The binder covers a largely helical surface of its target, a DUF1018 domain-containing protein from Epsilonproteobacteria, where aromatic and aliphatic side chains lie among charged ones. All structures and outcomes here are predictions, with no experimental measurement behind them.

Target: MKKNNQALDKYSILIKQILALYYSGCYINNKELQKLAKNIGIETDLTDRETMFKKILTVAIKEQKEVKFFKEISKLLKQRFDEYAKLANDYPNSNQIIKEWMHKLKSTDLLIKQRVAQSLKGRYE

Starting 90-residue minibinder: MSKEKIKEVIDRFLKGELGSEEFLEAMKEIEDFYIDPDDEELKERIRRVLVYVRSIEVKGKTVSEITTDPEIRKELAELLRPLLRALSRD

Modelled complex:
Amino acid sequence: MKKNNQALDKYSILIKQILALYYSGCYINNKELQKLAKNIGIETDLTDRETMFKKILTVAIKEQKEVKFFKEISKLLKQRFDEYAKLANDYPNSNQIIKEWMHKLKSTDLLIKQRVAQSLKGRYE
Amino acid sequence: MSKEKIKEVIDRFLKGELGSEEFLEAMKEIEDFYIDPDDEELKERIRRVLVYVRSIEVKGKTVSEITTDPEIRKELAELLRPLLRALSRD
């Protein structure tokens, strides 16, 4: 348990930020997490989102798939950003709130990219 | 919740037969519903409605006026009709 916790500690802030996207209208639920894991070859049981995320990432780190996992999440966030842009352009009553949420999606995706770059650098050092 | 129930809820909303509380409860059920993992168009149409509704909910009082505010009803109708059409395919 301590060994797995140390491997996850460098992602703890990122995990919390990704899961908090619920407050920006982007609810990544446990079924979506299961699908994201399956896309990189990881099977998981449905439990609460935070527990699932940590279990998936623990397996991904052991199998050297954490970069693939975060790239799947980044792809989802880019898709949601494009969907939000269309909504903001089309519907004035939602425009201001959705634009704020677009900034949050972009900020989260930038953090993902920074952590992916750090992970790749560490593999070569 | 079933595909037929979702279609009924949308139809009642468009006809003005569904109150704000009933509508929000139905949206929570749709949010948890996994209709078809392979139907990307249907999933996108659901997400568009849910994101719009959540953005109005953040405004508070605006959510309570969903059934009475004509501009909000117009925007929701524009979002709901394509979803209804996607649900009605086969």

The binder's third helix lies across the target's Leu87, Ile97, Ile98 and Trp101, and its fifth meets Tyr91 and Asn93. Each variant is compared with the parent sequence, the best design so far. Edited residues belong to the binder, and the residues they touch belong to the target.

## Variant 1

The edits are glutamate 31 to aspartate and glutamate 71 to arginine. Glu31 grazes the target's Tyr22, Tyr27 and Asn29, and Glu71 grazes Asn93. This variant is predicted to perform far worse than the parent sequence. No reliable binding arrangement emerges, a loss that such light contacts do not explain.

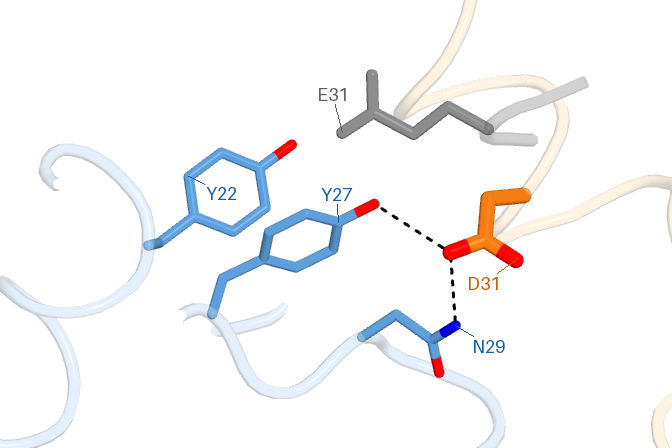
Glutamate 31 to aspartate near Tyr22, Tyr27 and Asn29, with the old side chain gray, the new one orange and target residues blue. Here and below, any dashes link polar atoms that lie close in one sampled model; the text follows the consensus of the predictions, so the two can differ.

## Variant 2

Glutamate 31 goes to alanine, arginine 47 to histidine and arginine 54 to glutamine. Besides Glu31's light contacts, Arg47 lies against the target's Arg80 and forms a salt bridge with Glu83, while Arg54 rests on Trp101. The edits are expected to weaken the complex greatly. The binder's placement becomes uncertain, perhaps because three shorter side chains cover less surface.

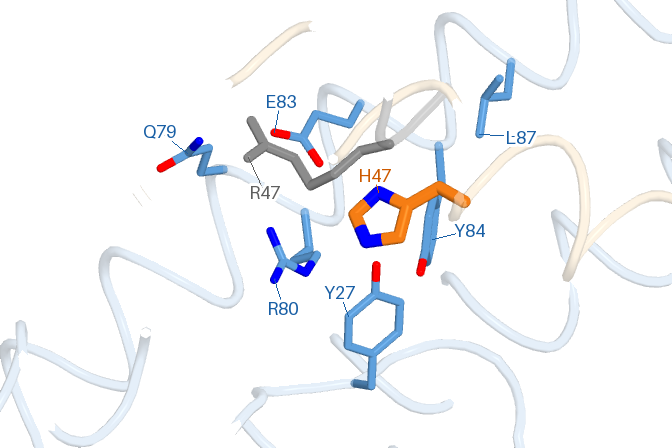
Arginine 47 to histidine near the target's Arg80, Glu83 and Tyr84.

## Variant 3

Isoleucine 35 goes to lysine and serine 55 to alanine. Ile35 has no lasting contact, while Ser55 nestles among the target's Ser94, Ile97, Ile98 and Trp101. With these edits, the binder is predicted to outperform the parent sequence, and both carry forward.

Ala55 keeps the same neighbors, Lys35 brushes Asn29 and Lys31, and the binder's Tyr34 gains a hydrogen bond to Glu32. Removing a hydroxyl from mostly nonpolar surroundings may help, though neither edit is tested alone.

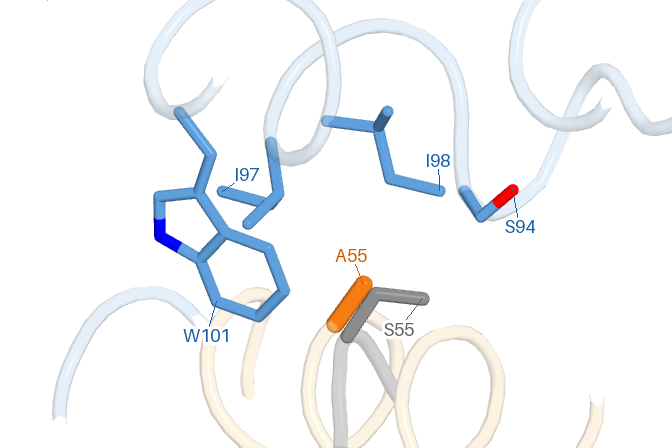
Serine 55 to alanine among the target's Ser94, Ile97, Ile98 and Trp101.

## Variant 4

Glutamate 31 goes to phenylalanine, glutamate 75 to aspartate and leucine 79 to isoleucine. Glu31 now hydrogen-bonds to the target's Tyr22 and touches Tyr27. Glu75 bonds to Asn93 and, like Leu79, leans on Tyr91. The modeled grip loosens sharply, leaving no dependable placement. Phenylalanine cannot make Glu31's bond, and aspartate may be too short for Glu75's.

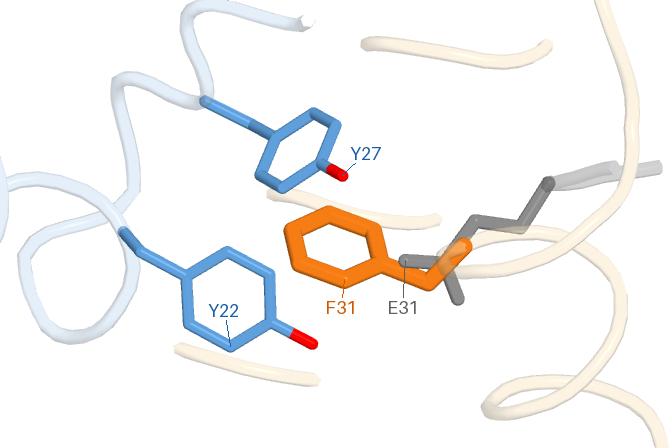
Glutamate 31 to phenylalanine beside the target's Tyr22 and Tyr27.

## Variant 5

Lysine 43 goes to methionine, valine 58 to lysine and leucine 79 to phenylalanine. The old residues respectively skim the target's Glu32, touch Ile97 and touch Tyr91. Predicted affinity declines steeply, and the complex is poorly defined. Both replacements of Leu79 have now accompanied large losses, so its shape may matter beside Tyr91.

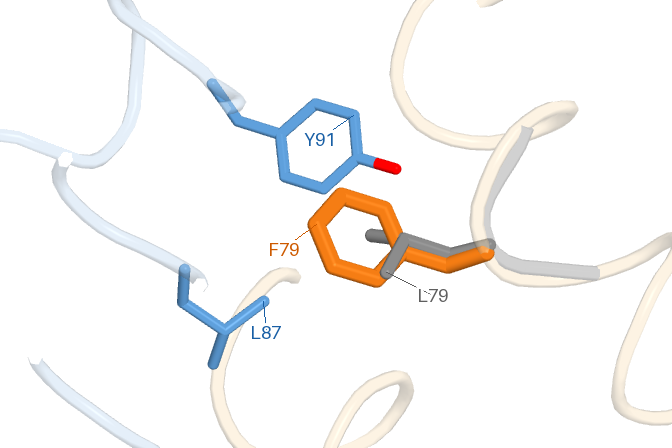
Leucine 79 to phenylalanine, laid onto the earlier design's pose near the target's Leu87 and Tyr91.

## Variant 6

Glutamate 31 goes to histidine and alanine 55 to leucine. Glu31 bonds to the target's Tyr22, and Ala55 occupies the hollow beside Ile97 and Trp101. When modeled, the complex is strongly destabilized and has no trustworthy arrangement. Leucine may overfill the hollow, although losing Glu31 could also be responsible.

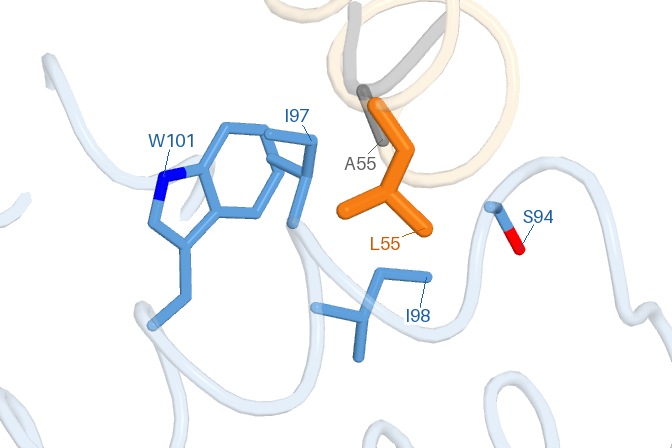
Alanine 55 to leucine, laid onto the earlier design's pose by the target's Ile97, Ile98 and Trp101.

## Variant 7

Arginine 48 goes to glutamine, isoleucine 56 to methionine and lysine 59 to alanine. Arg48 touches the target's Leu87 and pairs with Asp90, Ile56 touches Asn93 and Ser94, and Lys59 bonds to Asn93's backbone. This variant is predicted to perform far worse than the parent sequence.

Gln48 still reaches Leu87, and Met56 keeps both neighbors, but Ala59 merely brushes Ile97. The missing salt bridge and hydrogen bond are the likely costs.

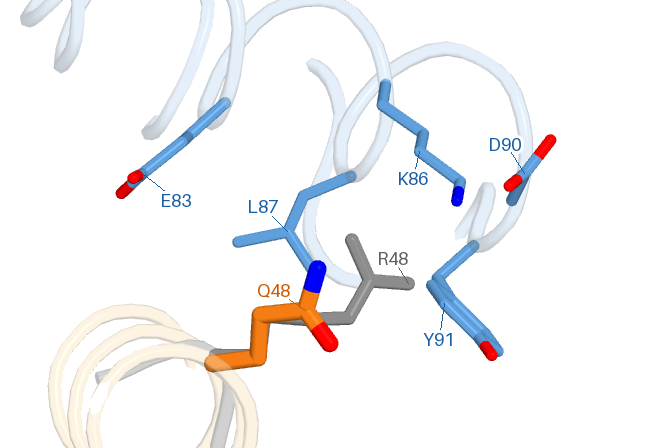
Arginine 48 to glutamine near the target's Leu87 and Asp90.

## Variant 8

Arginine 47 goes to lysine and glutamate 71 to aspartate. Arg47 meets the target's Arg80 and Glu83, while Glu71 skims Asn93. These edits are expected to weaken the complex severely. The binder finds no convincing position despite unchanged charges, suggesting that side-chain shape or reach matters.

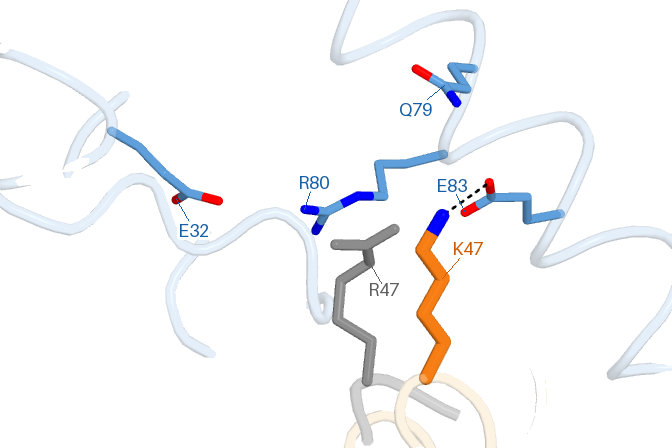
Arginine 47 to lysine near the target's Glu32, Arg80 and Glu83.

## Variant 9

Tyrosine 52 goes to valine, alanine 55 to methionine and glutamate 75 to leucine. Tyr52 lies against the target's Tyr91 and Ser94, Ala55 faces Trp101, and Glu75 bonds to Asn93. The binder is predicted to underperform the parent sequence badly, with its placement unresolved. Lost aromatic contact, crowding and a missing hydrogen bond could each contribute.

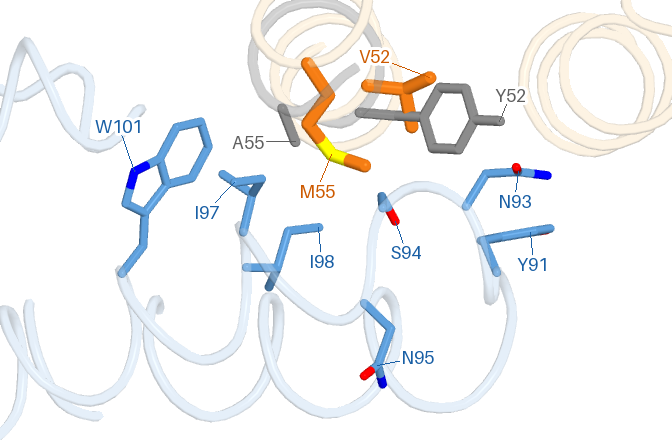
Alanine 55 to methionine and tyrosine 52 to valine, laid onto the earlier design's pose near the target's Tyr91, Ser94 and Trp101.

## Variant 10

Leucine 50 goes to threonine and alanine 55 to leucine. Leu50 rests on the target's Tyr27, and Ala55 sits in its hollow. The computed grip loosens greatly, and no clear arrangement remains. Leu55 accompanies a second large loss, this time with Glu31 intact, which supports crowding without clearing Thr50.

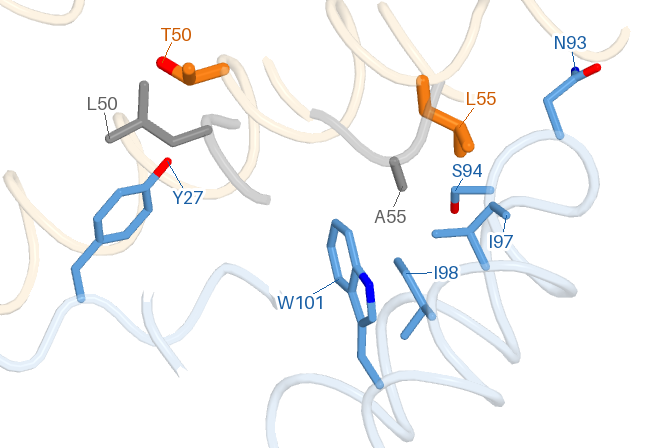
Alanine 55 to leucine and leucine 50 to threonine, laid onto the earlier design's pose near the target's Tyr27, Ile97 and Trp101.

## Variant 11

Proline 37 goes to valine, glutamate 44 to leucine and valine 58 to aspartate. Pro37, in a loop, has no lasting contact. Glu44 sits against the target's like-charged Glu83, and Val58 touches Ile97. Predicted affinity improves, and all three edits carry forward.

Val37 makes a backbone hydrogen bond to Asn29, Leu44 still touches Glu83, and Asp58 reaches both Ile97 and Trp101. The binder's Tyr34 trades its Glu32 bond for bonds to Tyr27 and Asn29, while Glu31 loses its Tyr22 bond. Plausibly, leucine relieves repulsion and valine supplies the backbone NH that proline lacks.

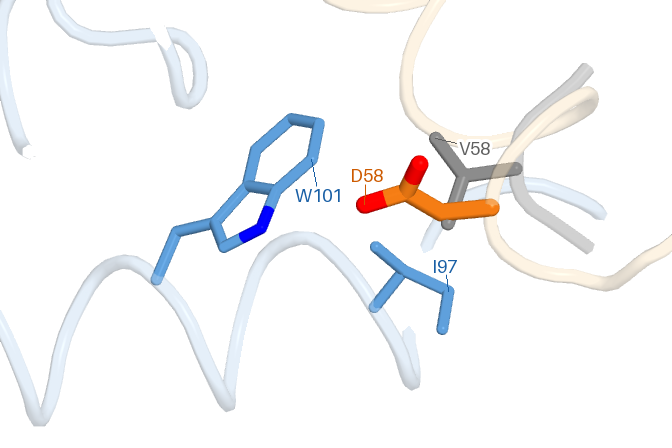
Valine 58 to aspartate beside the target's Ile97 and Trp101.

## Variant 12

Arginine 47 goes to tryptophan, valine 51 to alanine and glutamate 78 to aspartate. Arg47 touches the target's Tyr27 and like-charged Arg80, and pairs with Glu32 and Glu83. Val51 contacts Tyr27, Tyr84, Leu87, Ile98 and Trp101, and Glu78 touches Tyr91. When modeled, the complex is stabilized, and these edits join the parent sequence.

Trp47 hydrogen-bonds to the backbone of Gly25 and Cys26 and spreads across Tyr27, Arg80, Glu83, Tyr84 and Leu87. Ala51 keeps only faint contacts, perhaps making room for the ring. Asp78 bonds to Tyr91, and the binder's Glu31 regains its Tyr22 bond. Since smaller histidine and lysine accompanied losses, broad coverage may matter more than charge at position 47.

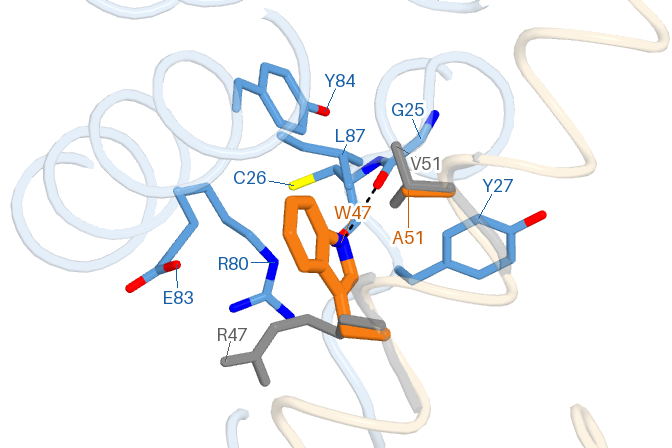
Arginine 47 to tryptophan and valine 51 to alanine near the target's Gly25, Cys26, Tyr27 and Tyr84.

## Variant 13

Tyrosine 34 goes to valine and lysine 35 to tryptophan. Tyr34 hydrogen-bonds to the target's Tyr27, Asn29 and Arg80, while Lys35 shares a backbone bond with Asn30. This variant is predicted to perform far worse than the parent sequence.

Val34 makes no lasting contact, Trp35 leans on Asn29, and the binder's Asp36 swaps its Asn30 bond for a salt bridge with Lys31. Losing the tyrosine's network probably outweighs these new contacts.

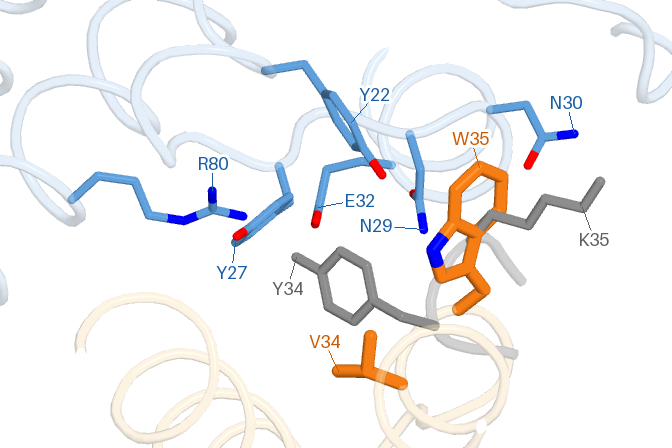
Lysine 35 to tryptophan and tyrosine 34 to valine near the target's Tyr27, Asn29, Asn30 and Arg80.

## Variant 14

Lysine 35 goes to arginine, aspartate 36 to tyrosine and arginine 54 to lysine. Lys35 and Asp36 bond to the target's Asn30, while Arg54 bonds to Tyr23's backbone and touches Trp101. The edits are expected to leave binding about unchanged, so the parent sequence stays.

Arg35 keeps the backbone bond, Tyr36 lies against Asn30 and Leu46, and Lys54 meets Tyr27 and Trp101. Added packing may offset the lost hydrogen bonds.

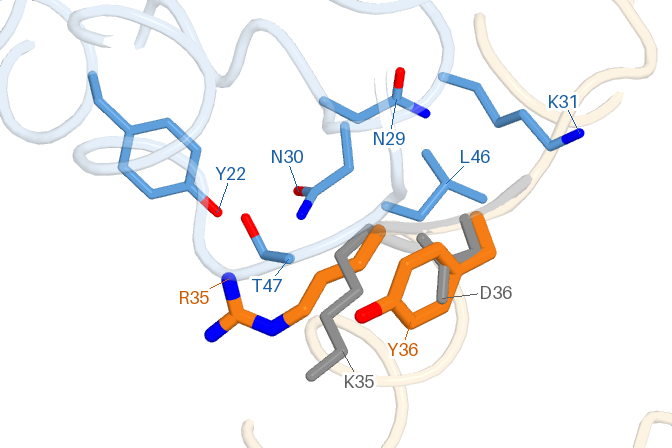
Aspartate 36 to tyrosine and lysine 35 to arginine near the target's Asn30 and Leu46.

## Variant 15

Glutamate 31 goes to isoleucine and alanine 55 to valine. Glu31 engages the target's Tyr22 and Tyr27, and Ala55 touches Ser94, Ile97 and Trp101. The binder is predicted to fall far short of the parent sequence and cannot be placed reliably. Isoleucine's side chain offers no hydrogen bond, and even valine may be too bulky for the hollow.

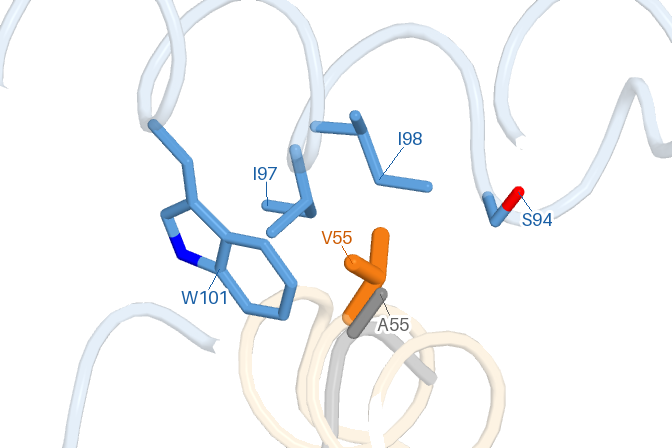
Alanine 55 to valine, laid onto the earlier design's pose by the target's Ser94, Ile97 and Trp101.

## Variant 16

Tyrosine 34 goes to asparagine and alanine 55 to proline. Tyr34 links the target's Tyr27, Asn29 and Arg80, while Ala55 meets Ser94, Ile97 and Trp101. The modeled grip loosens markedly. Asn34 retains only the backbone bond to Asn29, and Pro55 loses Ser94. The missing ring probably hurts, and proline may distort the helix.

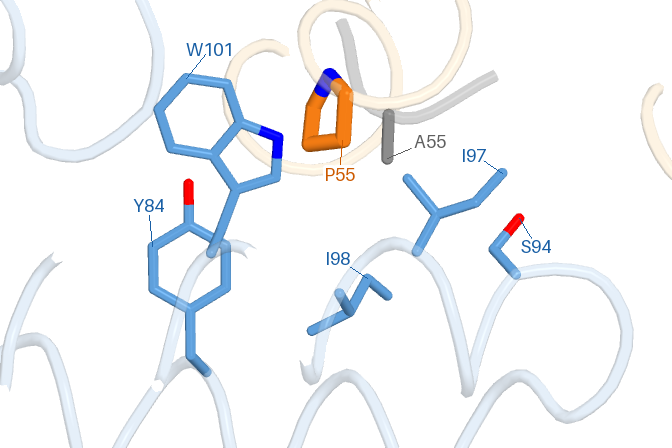
Alanine 55 to proline near the target's Ser94, Ile97 and Trp101.

## Variant 17

Aspartate 36 goes to serine, arginine 48 to glutamate and glutamate 71 to lysine. Asp36 bonds to the target's Asn30, Arg48 pairs with Asp90, and Glu71 grazes Asn93. Predicted affinity drops sharply, with no credible arrangement. Reversing the charge facing Asp90 may turn attraction into repulsion.

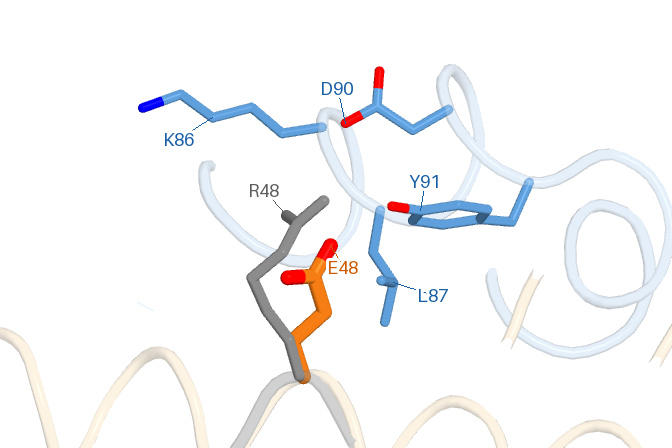
Arginine 48 to glutamate, laid onto the earlier design's pose near the target's Leu87 and Asp90.

## Variant 18

Aspartate 36 goes to threonine, valine 37 to aspartate and arginine 48 to methionine. The old residues respectively bond to the target's Asn30, Asn29 and Asp90. When modeled, the complex is greatly destabilized.

Thr36 only skims Lys31, Asp37 has no lasting partner, and Met48 shifts to Glu83 and Tyr84. The binder's Glu31 and Tyr34 also leave Tyr27. Methionine's nonpolar contacts apparently cannot offset these losses.

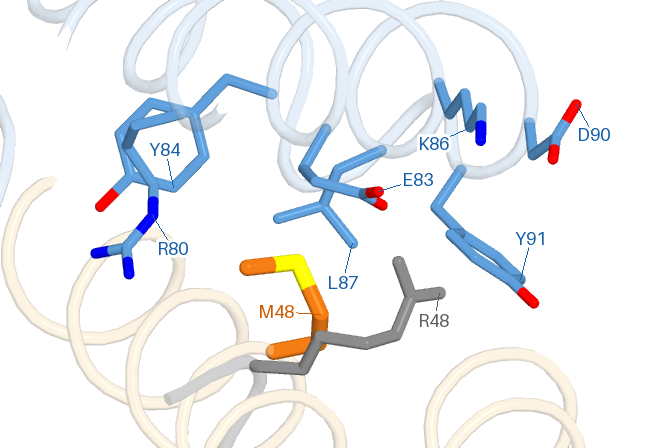
Arginine 48 to methionine near the target's Glu83, Tyr84 and Asp90.

## Variant 19

Aspartate 36 goes to tryptophan and alanine 55 to asparagine. Asp36 bonds to the target's Asn30, and Ala55 sits beside Ile97 and Trp101. This variant is predicted to perform far worse than the parent sequence, with no well-defined complex. Because position 36 tolerated tyrosine, the larger, polar Asn55 is the likelier cause, though tryptophan may contribute.

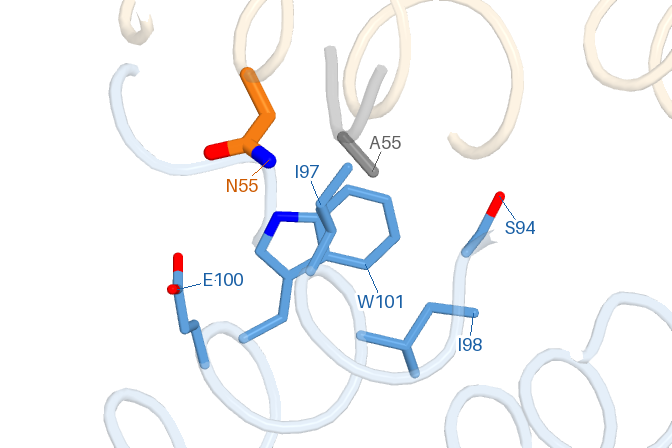
Alanine 55 to asparagine among the target's Ser94, Ile97 and Trp101.

## What this target wants

Variant 12 is the best design overall, with a confidently modeled interface and far better predicted binding than the start. It carries Lys35, Val37, Leu44, Trp47, Ala51, Ala55, Asp58 and Asp78.

Final sequence: MSKEKIKEVIDRFLKGELGSEEFLEAMKEIEDFYKDVDDEELKLRIWRVLAYVRAIEDKGKTVSEITTDPEIRKELADLLRPLLRALSRD

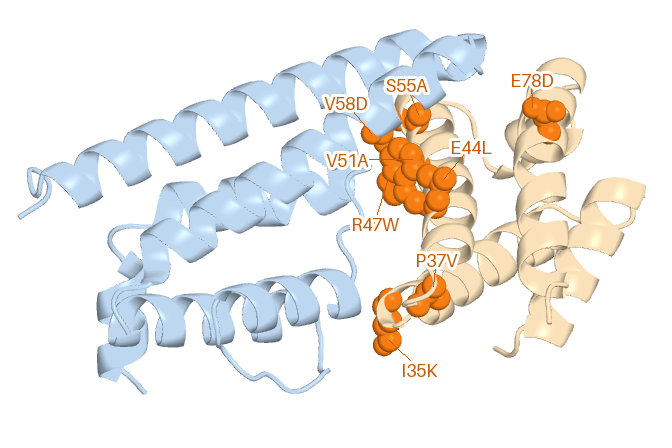
The whole final complex, with the target pale blue, the binder pale orange and side chains changed from the start as orange spheres.

Because edits came in groups, each position's role is an inference. On the binder's third helix, the predictions favor tryptophan at 47 paired with alanine at 51, an uncharged residue at 44 facing the target's Glu83, and arginine at 48 facing Asp90. Position 55 appears to need a tiny side chain, since every replacement larger than serine accompanied a large loss.

On one flank, they favor the binder's Glu31 and Tyr34 against the target's Tyr22 and Tyr27, with a backbone at 37 that can bond to Asn29. On the other, they favor the binder's Tyr52, Asp78 and Leu79 around the target's Tyr91, with Lys59 and Glu75 bonding to Asn93. Positions 35, 36 and 54 allow some variation.

The predictions argue against bulk or proline at 55, removing the positive charge at 48, dropping the ring at 34, and replacing Glu31.